The target, an RNase III domain-containing protein from Elsinoaceae (possibly a single domain of it), presents a chemically mixed site. A helix bearing both acidic and basic side chains lies beside loops with exposed backbone, nonpolar side chains and a basic stretch. An antibody Fv must cover the nonpolar surface while providing partners for the polar groups it buries. All structures and outcomes here are computed, and none has been checked by experiment.

Target: MNNADQIRQHKVTAIRAMLGQDLDEGYVWEALQMPGSGVFAVHGRRLHKGHRPLAGVGDRVAALLVAGDAYHQNVDVGTTSRLISDRCSNNRLAQVCLAHGLDKHINVNPSHVGPLGQTTTSATVEALIGAAYHSGGLDMARRVMERLGLI

Starting Fv: VH: QVQLVQSGAEVKKPGSSVKVSCKASGGSISDFAISWVRQAPGQGLEWMGWIDPEDGDTNYAQKFQGRVIITADESSNTAYMELNSLKSEDTAVYYCAKDLPFELSGGVGILFGPLGIWGQGTMVTVSS VL: DIVLTQTPLSLPVSLGDQASISCRSSQSLLNQLGINQLHWYLQKPGQSPKLLIYKASNRASGVPDRFSGSGSGTDFTLKISRVEAEDLGVYFCSQNLNMYSITFGAGTKLELK

A model of the two together, with the target as the first chain:
């Protein structure tokens, strides 16, 4: 196992230890890819934009789960919209990324200078929710969101 | 073994455009990225951009943004580079080159690699 | 853009000499996976460039053992243990640290004294 594979395996193992051992390793690795990281493909999926497409899936999954809970609790539409905004905002997700140490495992664009910004840290959390959805559907995505304190 | 064969030399007037082709044989052009690199007479190498022929996504060097269009046609196994608004300083040999990617163990990821296979070059001369 | 500075720009040799070419990068070429994204190419007179060394130290297929690459981060070296006539030409270092920008050094011409 070469050094690059050891680093990859370490990062993926750390995320799965935090969020679930049943998360698919390939989707987890994809979720960790900042745009420009140099990872060109994962399991045949081209990653020209890194984790961004997977984050798009995770964004919608997170909103769905928050809205679904609000619906079952008879929460009005305006309050539901505020709940989604409060719990799924880039600022909130960035805080969650840092609080759980997920940022330590991001495969960063090596040309990036300085601390990771809100765009990267929030997209990583969304992409991990997307990875959970692809690994085990809405049930697994819910478990990840619960572990992150988002629901 | 993949080989890249480019179209023939061209002589162009300033203000015109040139389109250079790069045909792959012995393998698919869609396997990984195709870059275009130019070399003015007696000068070094200058990267212009790349395309991923699988989905048509491109990245251009800032110097050429807005003047270069890189395309690929999977059905003919050919990539193209078009350079617009030609000037005399665009006189150069233009190369296409295919990357040689790195695969991580277990097939989980593929890294962007060096330019492993080069076409023979196409001389483009821009003169009045 | 990452600037690569090659020294010397011209390297006159006799056949059988050892040759050494330096490439210095304006920033580290070591990525988060521990890979130096620095590559060496040889362009013989009248030919296209050909890959010699990738990831700082790995010889490309068919490259003789007399070629070796070393270095990490910002400082890299290409060595030829005994120069042969077929080794004459221009050597370029190149970096692709991320997938958005590729740059080359200015080249080092290896030529007979």

Numbering is sequential along each chain. Binder residues are marked heavy or light, and unmarked residues belong to the target. Each variant is compared with the parent sequence, the best design up to that point.

## Variant 1

Heavy Ser30→Ile/Leu104→Asp/Leu111→Ser replaces a CDR-H1 serine whose backbone hydrogen-bonds to Arg46, and two CDR-H3 leucines, the first against Ala4 and Asp5, the second against Val39. The model suggests that this leaves affinity far lower than before. No reliable complex emerges. Plausibly, the new carboxylate repels Asp5 and serine covers Val39 poorly.

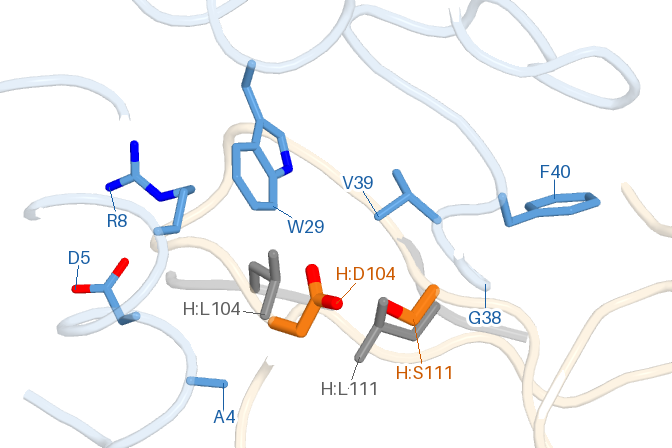
Heavy Leu104→Asp/Leu111→Ser near Ala4, Asp5 and Val39, with old side chains gray, new ones orange and target residues blue. Throughout, dashed lines are the polar contacts of just the one model drawn; the discussion ignores those that don't recur across predictions.

## Variant 2

Heavy Ser30→Arg/Gly107→Arg/light Tyr100→Trp changes the same serine, a glycine grazing His43, and a CDR-L3 tyrosine that rests on Pro35 and Gly36 and hydrogen-bonds to the backbone of Gly36 and His48. The predicted effect on binding is detrimental. The binding mode becomes uncertain. The arginines may be unwelcome near Arg46 and Arg8, and tryptophan lacks the tyrosine hydroxyl.

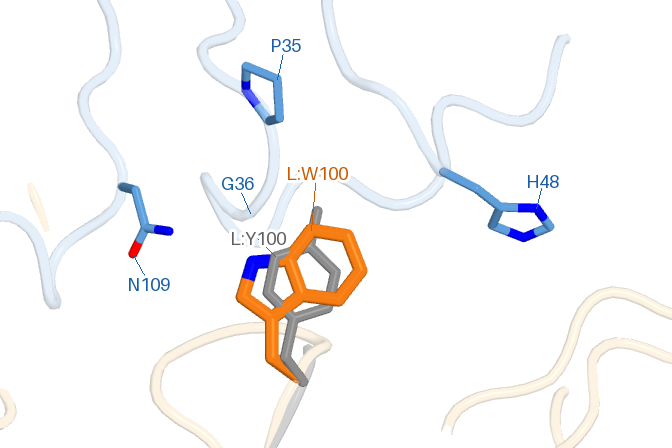
Light Tyr100→Trp with Pro35, Gly36 and His48.

## Variant 3

Heavy Ile110→Val/Leu111→Ile alters a residue that pairs its backbone with Phe40 and Ala41, and its neighbor against Val39. Predicted binding is about level with the parent sequence, which is retained. The contacts at both positions persist, probably because these similar aliphatic side chains support the same backbone arrangement.

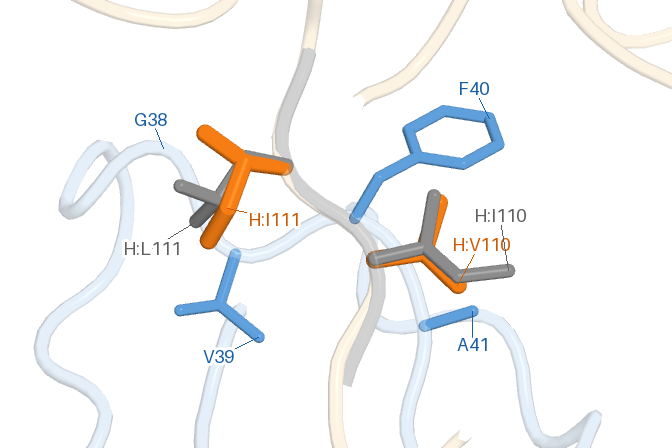
Heavy Ile110→Val/Leu111→Ile along Gly38 to Ala41.

## Variant 4

Heavy Glu54→Leu/Ile110→Val/light Leu97→Met replaces a CDR-H2 glutamate salt-bridged to Arg46, the isoleucine beside Ala41, and a leucine against Pro110. Modelled affinity is higher than before, and all three substitutions enter the parent sequence.

Heavy Leu54 still lies against Arg46, heavy Val110 adds side-chain contact with Phe40, and light Met97 keeps Pro110. Heavy Asp57 gains a salt bridge to Lys49, while heavy Phe32 loses Phe40. The glutamate may be dispensable because heavy Asp52 also pairs with Arg46, but no single substitution can be credited.

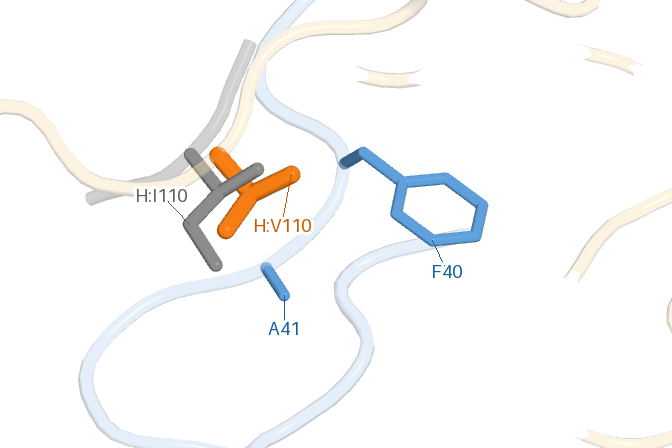
Heavy Ile110→Val beside Phe40 and Ala41.

## Variant 5

Heavy Asp57→Pro/light Gly34→Asn changes the aspartate that meets His48 and Lys49, and a CDR-L1 glycine at the fringe of Asn3. The computed effect on binding is strongly detrimental. The Fv cannot be placed reliably. Proline cannot form the salt bridge, and either substitution could distort its loop.

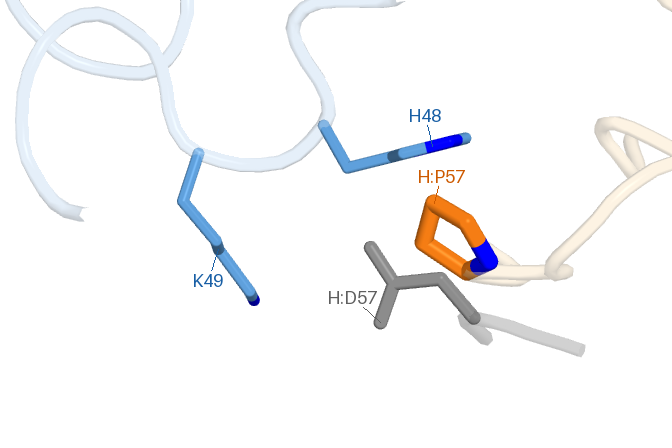
Heavy Asp57→Pro near His48 and Lys49.

## Variant 6

Heavy Gly107→Ser/Val110→Ser replaces a glycine whose backbone now hydrogen-bonds to Asp5, and the valine paired with Phe40 and Ala41. Predicted binding falls far below that of the parent sequence. No dependable structure results. Serine favors an extended backbone less than valine or isoleucine does, which could loosen the pairing, though heavy Ser107 may also contribute.

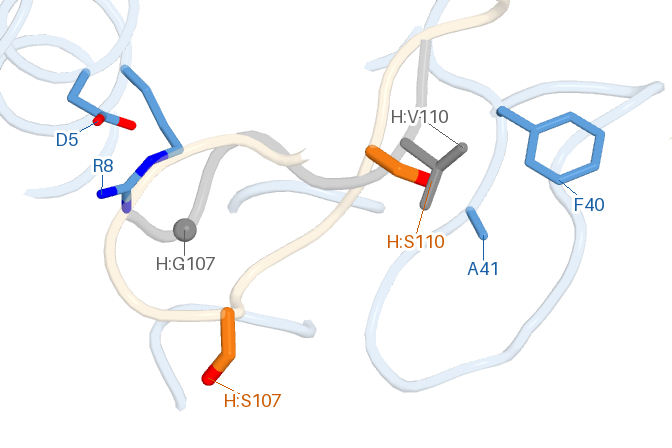
Heavy Gly107→Ser/Val110→Ser with Asp5, Arg8, Phe40 and Ala41.

## Variant 7

Heavy Trp50→Tyr/Asp57→Glu alters two residues that lie against His48, the second also bridging to Lys49. The model suggests that affinity ends up much lower. Heavy Glu57 keeps both contacts, whereas heavy Tyr50 only brushes His48. The smaller ring probably covers the histidine less well, although the longer acid may carry its own cost.

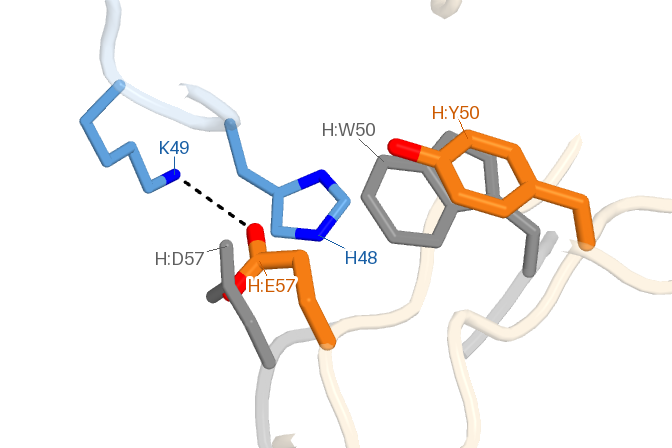
Heavy Trp50→Tyr/Asp57→Glu beside His48 and Lys49.

## Variant 8

Heavy Asp99→Asn/light Leu33→Phe changes an aspartate marginally in contact with Phe40, and a CDR-L1 leucine against Ile7 and Trp29. The predicted effect on binding is favorable, and both substitutions are carried forward.

Light Phe33 spans Ala4, Ile7, Trp29 and Val39, while heavy Asn99 has no persistent target contact. Light Gln32 trades its contact with Val108 for hydrogen bonds to Asn107 and the Ser37 backbone, and heavy Phe32 regains Phe40. The ring probably fills the nonpolar patch more completely, but an indirect benefit from removing the charge remains possible.

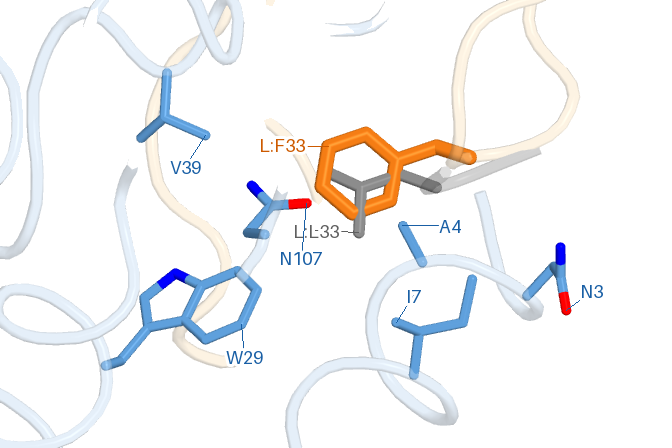
Light Leu33→Phe among Ala4, Ile7, Trp29 and Val39.

## Variant 9

Heavy Ser105→Gln/light Phe33→Tyr/Tyr100→Phe alters a serine skimming Met1 and Asp5, the ring in the nonpolar patch, and the tyrosine bonded to Gly36 and His48. Computed binding is down relative to the parent sequence.

Light Tyr33 hydrogen-bonds to Asn107 and the Ser37 backbone but leaves Ile7, Trp29 and Val39. Light Phe100 stays on Pro35 and Gly36 without its hydrogen bonds, and heavy Gln105 remains peripheral. A hydroxyl thus appears useful at light 100 and disruptive at light 33.

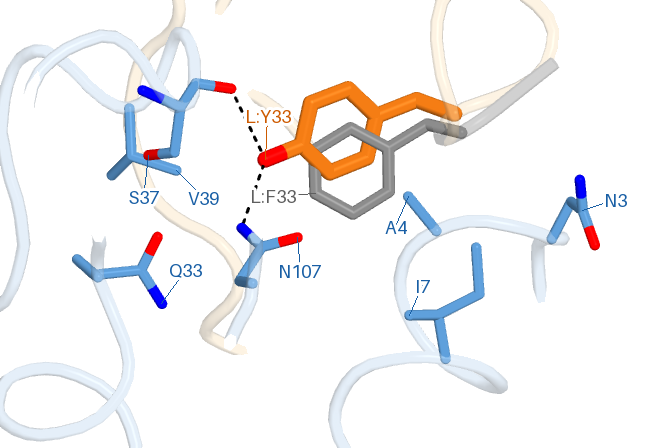
Light Phe33→Tyr with Ala4, Ile7, Ser37, Val39 and Asn107.

## Variant 10

Heavy Phe102→Tyr/Gly109→Leu replaces a phenylalanine with no lasting target contact, and a glycine just within reach of Ala41 and Val42. Modelled affinity is far lower than before. The complex is left poorly defined. Leucine may crowd the adjoining backbone pairing, or the added hydroxyl may disturb CDR-H3 itself.

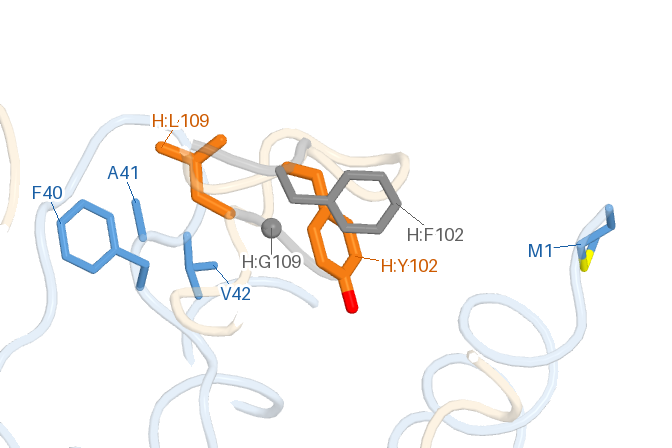
Heavy Phe102→Tyr/Gly109→Leu near Phe40, Ala41 and Val42.

## Variant 11

Heavy Asp52→Gly/Phe102→Ala truncates the same phenylalanine and an aspartate that contacts Phe40, bridges to Arg46 and hydrogen-bonds to His48. The expected effect on binding is severely detrimental. Neither new residue holds the target, and heavy Ser30 loses its bond to Arg46. Loss of the carboxylate is a likely cause, though heavy Phe102 may also support its loop.

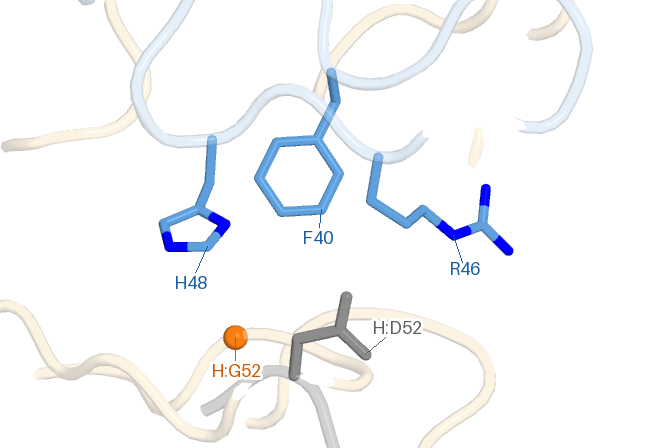
Heavy Asp52→Gly with Phe40, Arg46 and His48.

## Variant 12

Heavy Phe32→Leu/Leu104→Met/Ser105→Asp changes a ring against Phe40, and two residues loosely touching the target's N-terminal end. Predicted binding drops below that of the parent sequence.

Heavy Leu32 keeps Phe40, heavy Met104 makes only glancing contacts, and heavy Asp105 lies against Asp5 with a backbone hydrogen bond. Heavy Val108 gains backbone pairing with His43 but loses Ala4, Asp5 and Trp29. The adjacent carboxylates may repel and shift the loop.

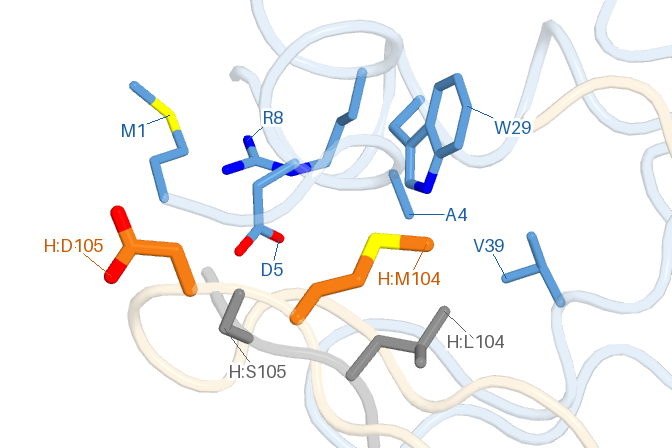
Heavy Leu104→Met/Ser105→Asp near Ala4, Asp5, Arg8 and Trp29.

## Variant 13

Heavy Phe32→Leu/light Phe33→Leu removes the rings against Phe40 and in the patch around Ile7. The model suggests that this leaves affinity lower. Heavy Leu32 still meets Phe40, but light Leu33 no longer reaches Val39, and light Gln32 loses its bonds to Ser37 and Asn107. This reverses the CDR-L1 gains of variant 8 and supports a role for the ring there, although heavy Leu32 could share the cost.

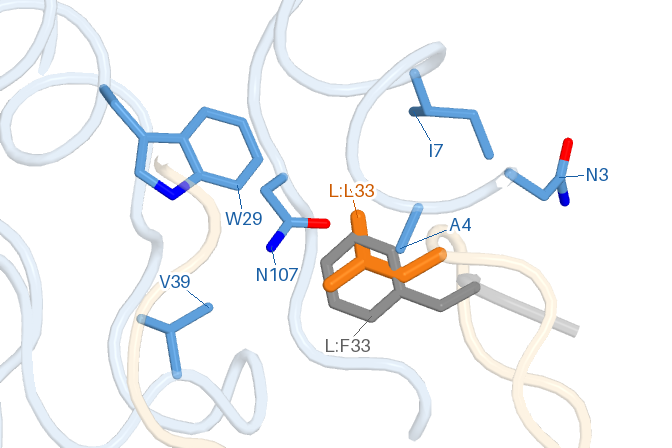
Light Phe33→Leu among Ala4, Ile7, Trp29 and Val39.

## Variant 14

Heavy Asp52→Phe/light Phe33→His replaces the aspartate serving Arg46 and His48, and the ring covering Ala4, Ile7, Trp29 and Val39. The predicted effect on binding is strongly detrimental. No trustworthy arrangement is found. Both changes plausibly mismatch their surroundings, putting a nonpolar ring at a charged site and a polar ring at a nonpolar one.

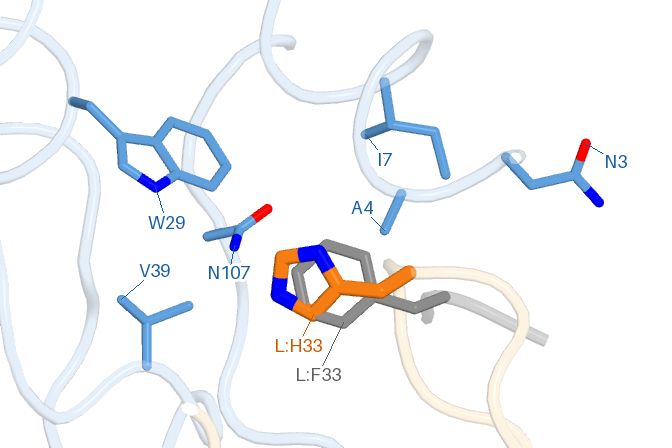
Light Phe33→His with Ala4, Ile7, Trp29 and Val39.

## Variant 15

Heavy Gly107→Glu/light Gln37→Met changes a glycine loosely surrounded by Asp5, Arg8, Trp29, Val42 and His43, and a glutamine with no stable target contact. Computed binding rises far above that of the parent sequence, and both substitutions are kept.

Heavy Glu107 lies along Arg8, forming a salt bridge and a backbone hydrogen bond, and heavy Leu104 engages Asn2 and Ala4. Light Met37 remains away from the target. Charge pairing is the likeliest explanation, and it fits the poorer variants with arginine or serine here, but the methionine is not tested separately.

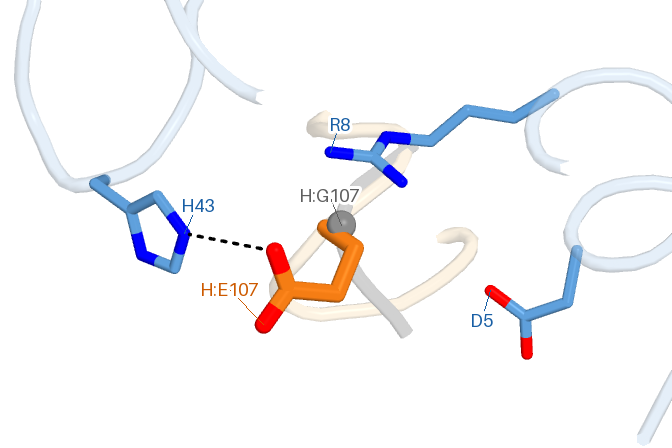
Heavy Gly107→Glu with Asp5, Arg8 and His43.

## Variant 16

Heavy Val110→Tyr/Phe112→Val alters the valine paired with Phe40 and Ala41, and a phenylalanine that rests on Phe40 and pairs its backbone with Gly38. Modelled affinity is much lower than before.

Heavy Tyr110 keeps its backbone bonds, while heavy Val112 touches Phe40 but loses Gly38. Heavy Asp55 gains a hydrogen bond to His48, but heavy Asp31 releases Arg46 and light Asn98 releases Gly36 and Ser111. The redistributed bulk may shift the Fv on the target.

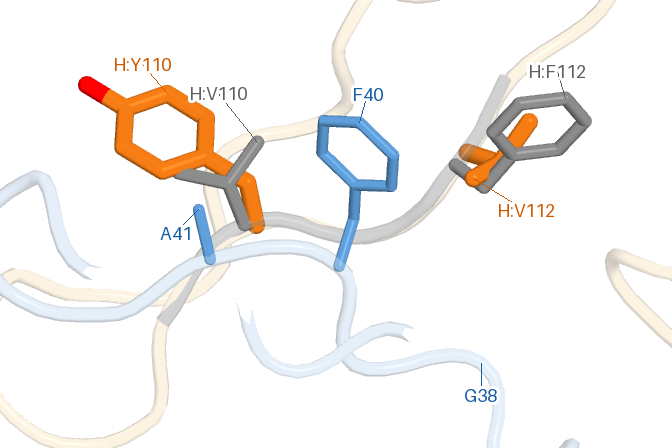
Heavy Val110→Tyr/Phe112→Val along Gly38, Phe40 and Ala41.

## What the site favors

The best design is variant 15, which has a confidently modelled interface and is predicted to bind far better than the starting Fv. It carries heavy Glu54→Leu/Asp99→Asn/Gly107→Glu/Ile110→Val and light Leu33→Phe/Gln37→Met/Leu97→Met.

Final Fv: VH: QVQLVQSGAEVKKPGSSVKVSCKASGGSISDFAISWVRQAPGQGLEWMGWIDPLDGDTNYAQKFQGRVIITADESSNTAYMELNSLKSEDTAVYYCAKNLPFELSGEVGVLFGPLGIWGQGTMVTVSS VL: DIVLTQTPLSLPVSLGDQASISCRSSQSLLNQFGINMLHWYLQKPGQSPKLLIYKASNRASGVPDRFSGSGSGTDFTLKISRVEAEDLGVYFCSQNMNMYSITFGAGTKLELK

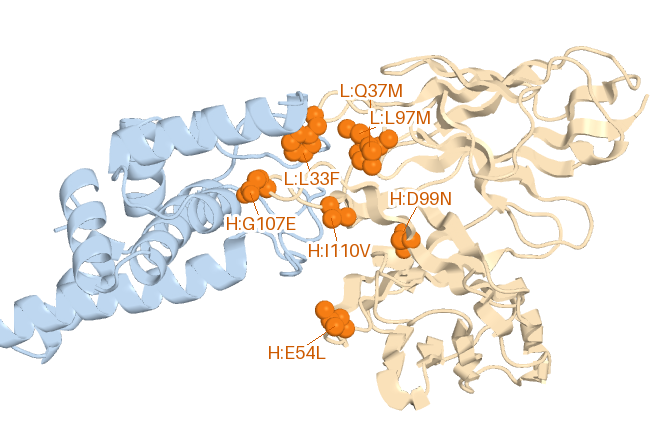
The final complex, with the target pale blue, the binder pale orange and side chains that differ from the start as orange spheres.

Because the substitutions come in groups, preferences at single positions are inferences. The predictions favor a CDR-H3 that pairs its backbone with Gly38, Phe40 and Ala41, using glycine at heavy 109, branched aliphatic residues at heavy 110 and 111, and phenylalanine at heavy 112. They favor acids facing the basic residues: heavy Glu107 for Arg8, heavy Asp52 for Arg46 and heavy Asp57 for Lys49. With heavy Asp52 in place, heavy 54 can be nonpolar.

The preferred rings are heavy Trp50 against His48, heavy Phe32 against Phe40, light Phe33 in the patch of Ala4, Ile7, Trp29 and Val39, and light Tyr100 with its hydroxyl available to the target backbone. The predictions argue against acids at heavy 104 or 105 beside Asp5, added arginines near Arg8 or Arg46, polar rings at light 33, and large changes of size or polarity from heavy 109 to 112.